The target is a PadR-like DNA-binding protein from Halobacteriales, possibly just one domain of it.

Target sequence: MNKLTSFQRDSLWIIAGLSKPNGVTIKDELEAYYDTAIQAGRLYPNLDTLVNKGLARKDKVDGRTNAYILTDHGHRALDARCKWIETYLNGIADE

Starting nanobody, numbered sequentially along the chain: QVQLVESGGGLVQAGGSLRLSCAASGATHYVILMTWFRQAPGKEREFVAAVATGISFTTYLPSVKGRFTISRDNAKNTVYLQMSSLKPEDTAVYYCGGIALGGGLNLRAISYWGQGTQVTVSS

Co-folded model of the target and the binder:
Amino acid sequence: MNKLTSFQRDSLWIIAGLSKPNGVTIKDELEAYYDTAIQAGRLYPNLDTLVNKGLARKDKVDGRTNAYILTDHGHRALDARCKWIETYLNGIADE
Amino acid sequence: QVQLVESGGGLVQAGGSLRLSCAASGATHYVILMTWFRQAPGKEREFVAAVATGISFTTYLPSVKGRFTISRDNAKNTVYLQMSSLKPEDTAVYYCGGIALGGGLNLRAISYWGQGTQVTVSS
Repeated sequence: MNKLTSFQRDSLWIIAGLSKPNGVTIKDELEAYYDTAIQAGRLYPNLDTLVNKGLARKDKVDGRTNAYILTDHGHRALDARCKWIETYLNGIADE
Repeated sequence: QVQLVESGGGLVQAGGSLRLSCAASGATHYVILMTWFRQAPGKEREFVAAVATGISFTTYLPSVKGRFTISRDNAKNTVYLQMSSLKPEDTAVYYCGGIALGGGLNLRAISYWGQGTQVTVSS
């Protein structure tokens, strides 16, 4: 799995969970979760990194707005993360 | 915050079937995995099944694989555990749990638990 920052991984999960969110929606959800403001100058370069790594793609919804969509590679990356979590699931309830 | 409420438990004869539901409310898209665990009296809580949010991923405790099916209804924010071919050893309190994003995979962090629903399988 390629190195992602926690912010990039959280953004990728938001994209997966909301199915085709635009950047404003992703920003709003991350702000609500982190309980802090997120500047466009932080958000959009990190979304561009996801696109450049082939984990998400941008589709135009209209002339101003892009939807972000999880790619097949993005699905496999999140699946691999879940498989990694699975190795510890029997231990989670003990801790 | 996310709240989880289990339902569907009860008394059933061995060989029978039962469907558990876990209704989630609140900020449910922050939950990356929905899980079922179970705990029999005097035993530790045991993982049963999990389903991921937003991707196609499920996994099962080997002893229930082929008998139990976990599924998710996104429109209702509800996760189900369909249990078939039930055995007395499946008797336990069944708990719905959720793993949230943002925790950097803190494996100690089932982030949310429901209150549990009792399943009793008689011979």

All structures and binding outcomes here are computed predictions, not measurements.

Taken on its own, Leu33 to Ile in the binder's CDR1 appears to disfavor binding in the prediction. Both side chains rest against the target's Cys82 and Ile85, so no lost contact accounts for the drop. Isoleucine branches closer to the backbone, and that shape may fit less comfortably. Leu33 stays.

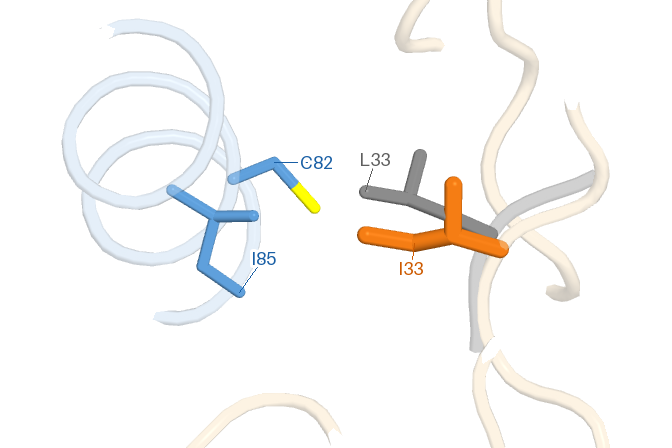
Leu33 to Ile beside the target's Cys82 and Ile85, with the old side chain in gray, the new one in orange and target residues in blue. In every panel, a dashed line is a polar contact in that particular model; the discussion ignores those that don't recur across predictions.

With Tyr30 to His in CDR1, the binder is expected to bind more tightly. Tyrosine lies against the target's Ile14, Glu29 and Tyr33, with hydrogen bonds to the latter two. Histidine keeps only the bond to the Glu29 backbone and sits against Ala32 and Tyr33, while the binder's His29 loses its own bond to Glu29. Fewer hydrogen bonds do not explain a gain, but this mutant becomes the running best.

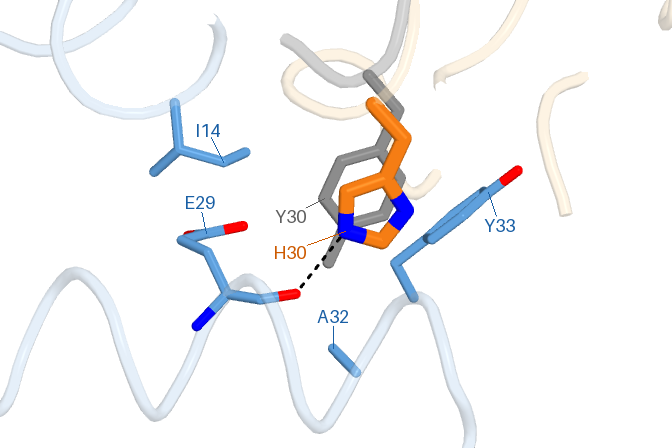
Tyr30 to His, with the target's Ile14, Glu29, Ala32 and Tyr33.

Here is the call for Gly104 to Asn in CDR3: predicted binding is flat. Glycine only grazes the target's Ile85 and Tyr88, and asparagine finds no lasting partner. The binder's His29 regains its hydrogen bond to the target's Glu29, with no net benefit. Gly104 stays.

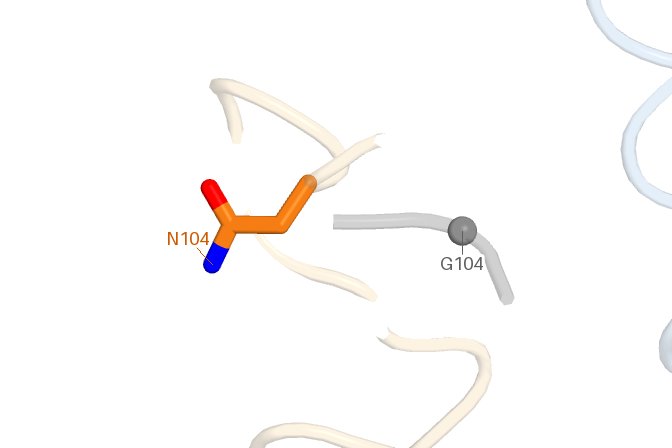
Gly104 to Asn, with the old binder laid onto the new pose and no target residue near enough to draw.

In the Arg108 to Ile mutant, the modelled bond with the target is stronger than in the running best. This CDR3 arginine has no stable contact, whereas isoleucine settles against the target's Trp84 and Ile85. A compact, nonpolar side chain plausibly suits that greasy helix surface better than a long, charged one. The binder's His29 bond to Glu29 also returns, though the previous mutant suggests it adds little. Ile108 is carried forward.

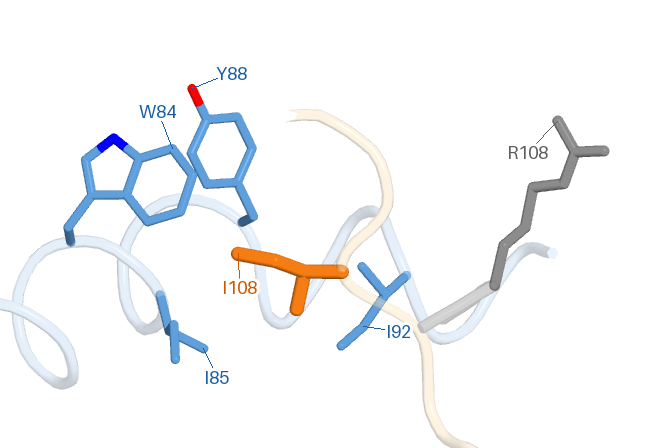
Arg108 to Ile, with the old binder laid onto the new pose, beside the target's Trp84, Ile85, Tyr88 and Ile92.

If you make the Phe57 to Ile swap in CDR2, predicted binding goes down sharply. The phenyl ring lies against the target's Cys82 and Lys83, but with isoleucine the binder cannot be placed on the target with confidence. Being hydrophobic is apparently not enough here, and a broad, flat ring may be what matters. The swap is dropped.

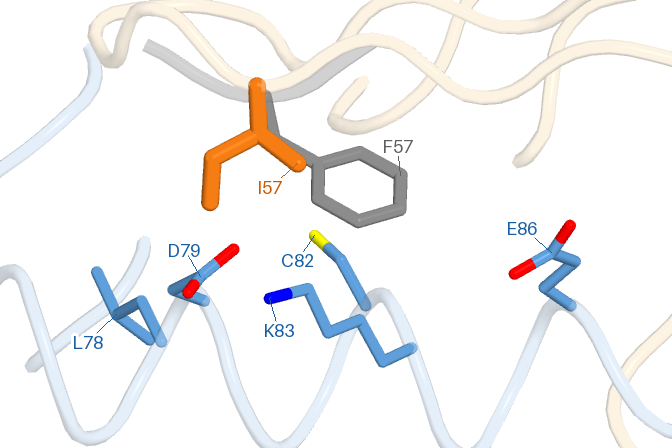
Phe57 to Ile, with the target's Leu78, Asp79, Cys82, Lys83 and Glu86.

For Thr53 to Arg in CDR2, the model expects binding to hold. Threonine just brushes the target's Trp13 and Gly17. Arginine makes fuller contact with Gly17 but forms no salt bridge, which may be why its extra reach earns nothing. The running best is unchanged.

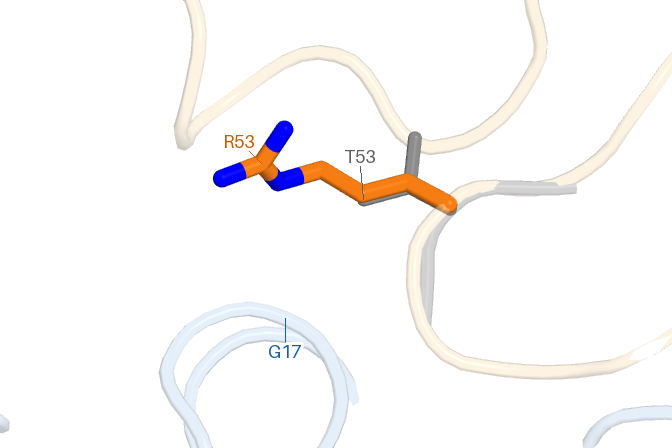
Thr53 to Arg beside the target's Gly17.

Taken on its own, Phe57 to Ala appears to disfavor modelled binding heavily. It removes the ring that covers the target's Cys82 and Lys83, and again no reliable arrangement of the complex emerges. Two nonaromatic replacements with the same result suggest that this ring anchors CDR2. The swap is not kept.

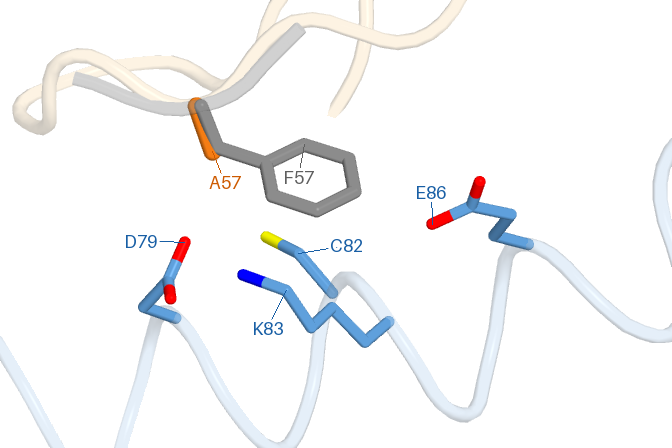
Phe57 to Ala, with the target's Asp79, Cys82, Lys83 and Glu86.

With Leu101 to Ile in CDR3, the binder is expected to bind about as tightly. Either residue nestles among the target's Asp10, Trp13, Ile14 and Tyr33 and makes a backbone hydrogen bond to Tyr33, so this pocket seems to accept both shapes. The binder's His30 loses its hydrogen bonding to Glu29 and its contact with Ala32, at no evident net cost. Leu101 stays.

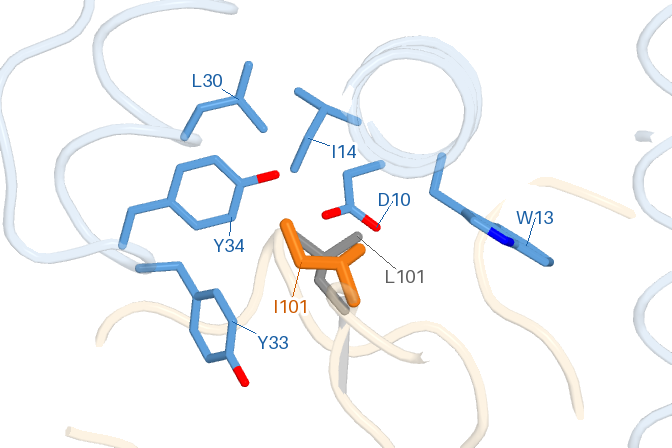
Leu101 to Ile among the target's Asp10, Trp13, Ile14, Leu30, Tyr33 and Tyr34.

Here is the call for Thr28 to Val, Thr53 to Met and Phe57 to Trp together: predicted binding is up. Position 28, in CDR1, has no regular contact before or after, and Met53 only skims the target's Trp13. Trp57 keeps the contact with Cys82 and trades Lys83 for Glu86. Elsewhere, the binder's His29 loses its bond to Glu29, and Leu33 leaves Cys82. A larger ring at 57 fits the apparent need for an aromatic there, but no swap is tested alone, so none can take the credit. All three enter the running best.

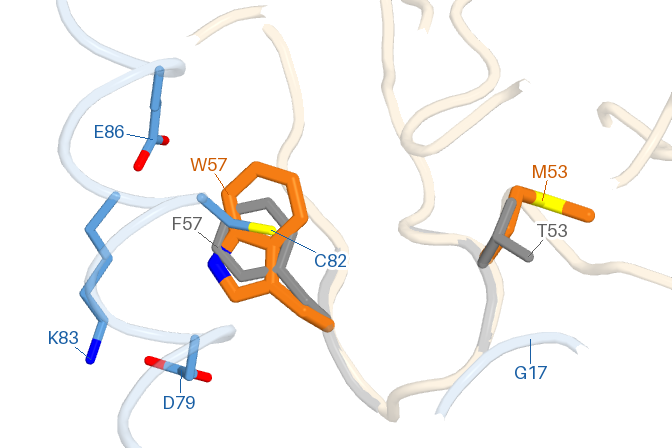
Phe57 to Trp and Thr53 to Met, with the target's Gly17, Asp79, Cys82, Lys83 and Glu86.

In the Ser56 to Asp mutant, the computed bond with the target is about as strong as in the running best. This CDR2 residue hydrogen-bonds to the target's His75 through its backbone, which aspartate does too. That probably explains why the side chain matters little. Ser56 stays.

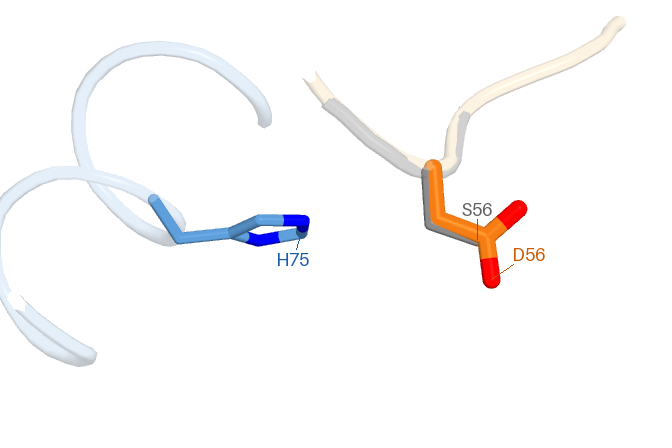
Ser56 to Asp beside the target's His75.

If you make the His30 to Trp swap, predicted binding stays put. Tryptophan keeps the contacts with the target's Ala32 and Tyr33 but gives up the hydrogen bond to the Glu29 backbone. Its larger surface may compensate, or that bond may be worth little. His30 stays.

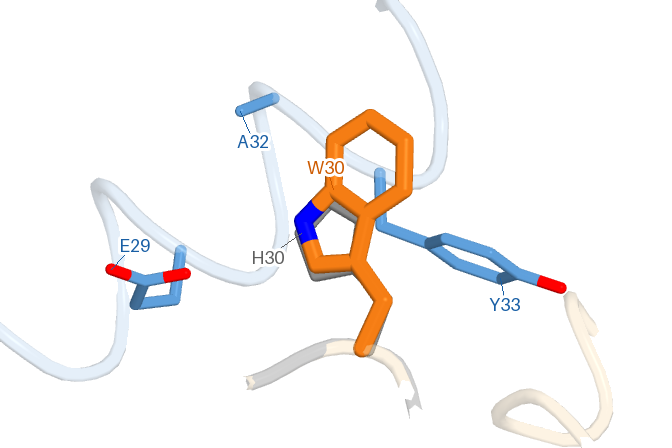
His30 to Trp, with the target's Glu29, Ala32 and Tyr33.

For Ile32 to Phe in CDR1, the model expects binding to fall. Isoleucine rests on the target's Trp13. Phenylalanine does too and also reaches Ile85, but the binder's Leu33 loses its own contact with Ile85. The ring seems to crowd out its neighbor, so Ile32 stays.

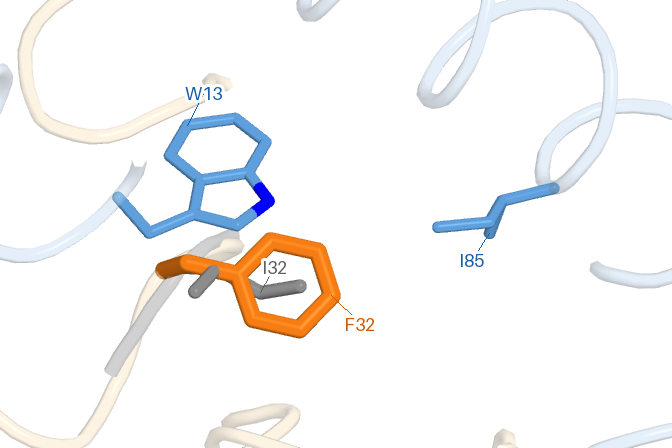
Ile32 to Phe, with the target's Trp13 and Ile85.

Taken on its own, Gly103 to His in CDR3 appears to be binding-neutral in the model. A glancing contact with the target's Arg81 gives way to an equally faint one with Arg9. The position seems to have room for a side chain but little for it to grip. Gly103 stays.

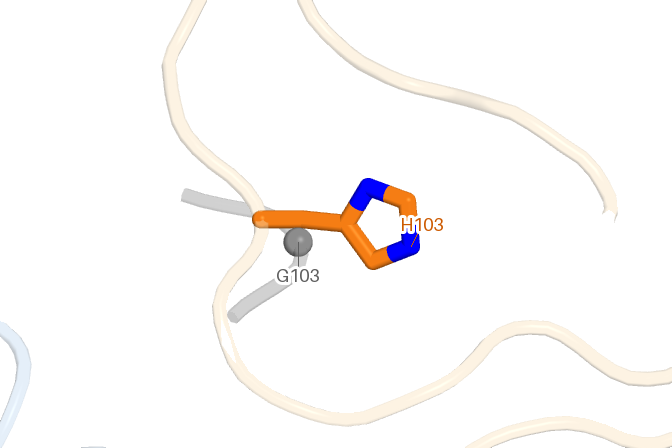
Gly103 to His, with no target residue close enough to show.

With Thr59 to Glu, Leu101 to Phe and Gly103 to Ser together, the binder is expected to bind far less tightly. In CDR2, Thr59 hydrogen-bonds to the target's Glu86, and glutamate replaces that bond with two negative charges side by side. Phe101 keeps leucine's contacts, and Ser103 grazes the target's Tyr33 instead of Arg81. Charge repulsion is a likely cause, but the larger ring could also strain the pocket, and the effects cannot be separated. None of the swaps is kept.

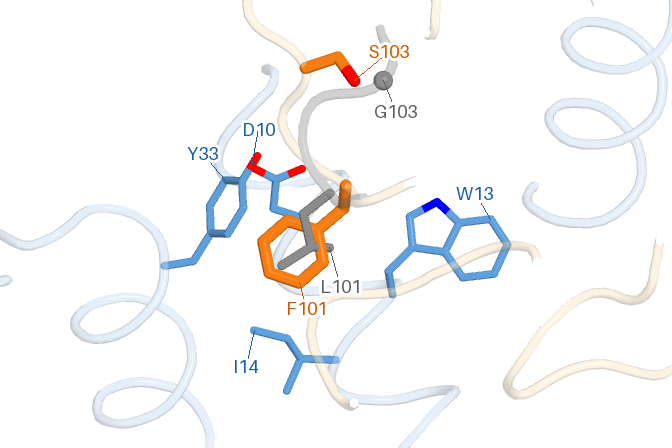
Leu101 to Phe and Gly103 to Ser, with the target's Asp10, Trp13, Ile14 and Tyr33.

Here is the call for Leu101 to Val: predicted binding is down. Valine retains the contacts with the target's Asp10, Trp13 and Tyr33, including the backbone hydrogen bond, but no longer reaches Ile14. Since isoleucine is tolerated, the likely problem is the missing carbon rather than the branching. Leu101 stays.

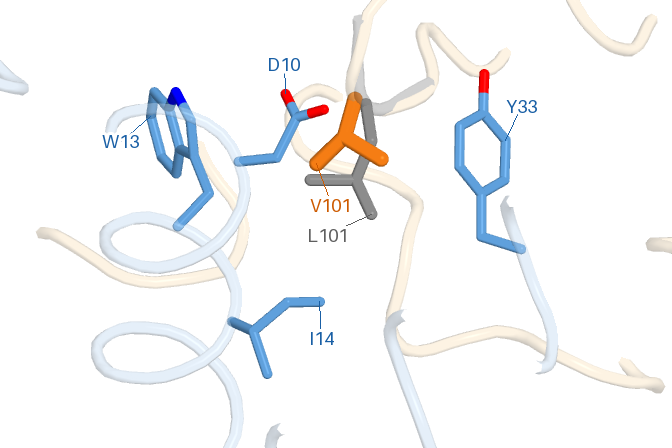
Leu101 to Val among the target's Asp10, Trp13, Ile14 and Tyr33.

In the Ile99 to Phe mutant, the predicted bond with the target is weaker than in the running best. This CDR3 isoleucine lightly touches the target's Ile85 and Leu89, while phenylalanine presses on Ile85 alone. The contacts do not clearly explain the loss, though the added bulk may disturb nearby packing. Ile99 stays.

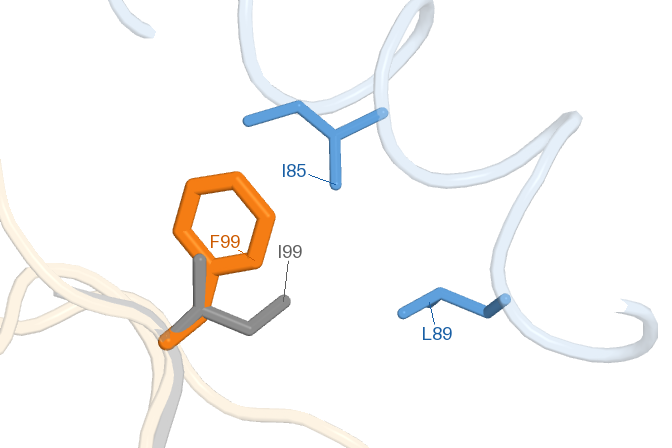
Ile99 to Phe, with the target's Ile85 and Leu89.

The best design overall carries Thr28 to Val, Tyr30 to His, Thr53 to Met, Phe57 to Trp and Arg108 to Ile. It is predicted to bind far better than the starting nanobody, with a confidently modelled interface.

Final sequence: QVQLVESGGGLVQAGGSLRLSCAASGAVHHVILMTWFRQAPGKEREFVAAVAMGISWTTYLPSVKGRFTISRDNAKNTVYLQMSSLKPEDTAVYYCGGIALGGGLNLIAISYWGQGTQVTVSS

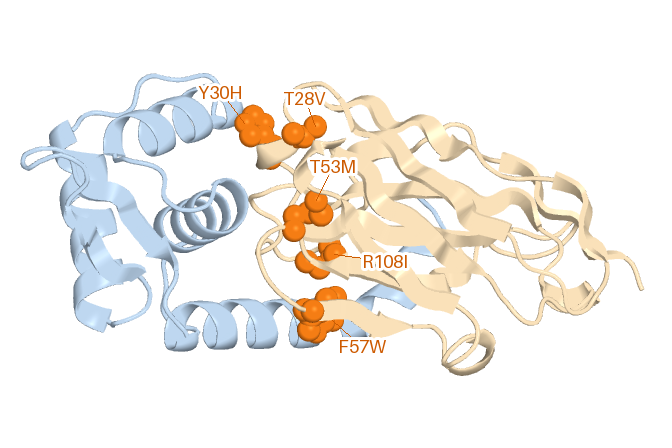
The whole final complex, with the target in pale blue, the binder in pale orange and the side chains that differ from the start as orange spheres.

Against this largely helical site, the predictions favor well-fitted nonpolar side chains. Binder position 57 needs an aromatic ring over the target's Cys82, and position 101 needs leucine or isoleucine to fill the pocket at Trp13, Ile14 and Tyr33. Isoleucine at 108 suits the patch of Trp84, Ile85 and Tyr88. At position 30, histidine or tryptophan is preferred to tyrosine, while Ile32 and Leu33 are best left against the target's Trp13 and Ile85. The binder's Thr59 supplies a hydrogen bond to Glu86, and its Phe47, Ile55 and Ile110 add packing that no swap tests.

The predictions argue against small or branched aliphatic residues at 57, valine at 101, isoleucine at 33, phenylalanine at 32 or 99 and, less certainly, a negative charge at 59 facing the target's Glu86. Binder positions 53, 56, 103 and 104 tolerate the single swaps tried but gain nothing from them.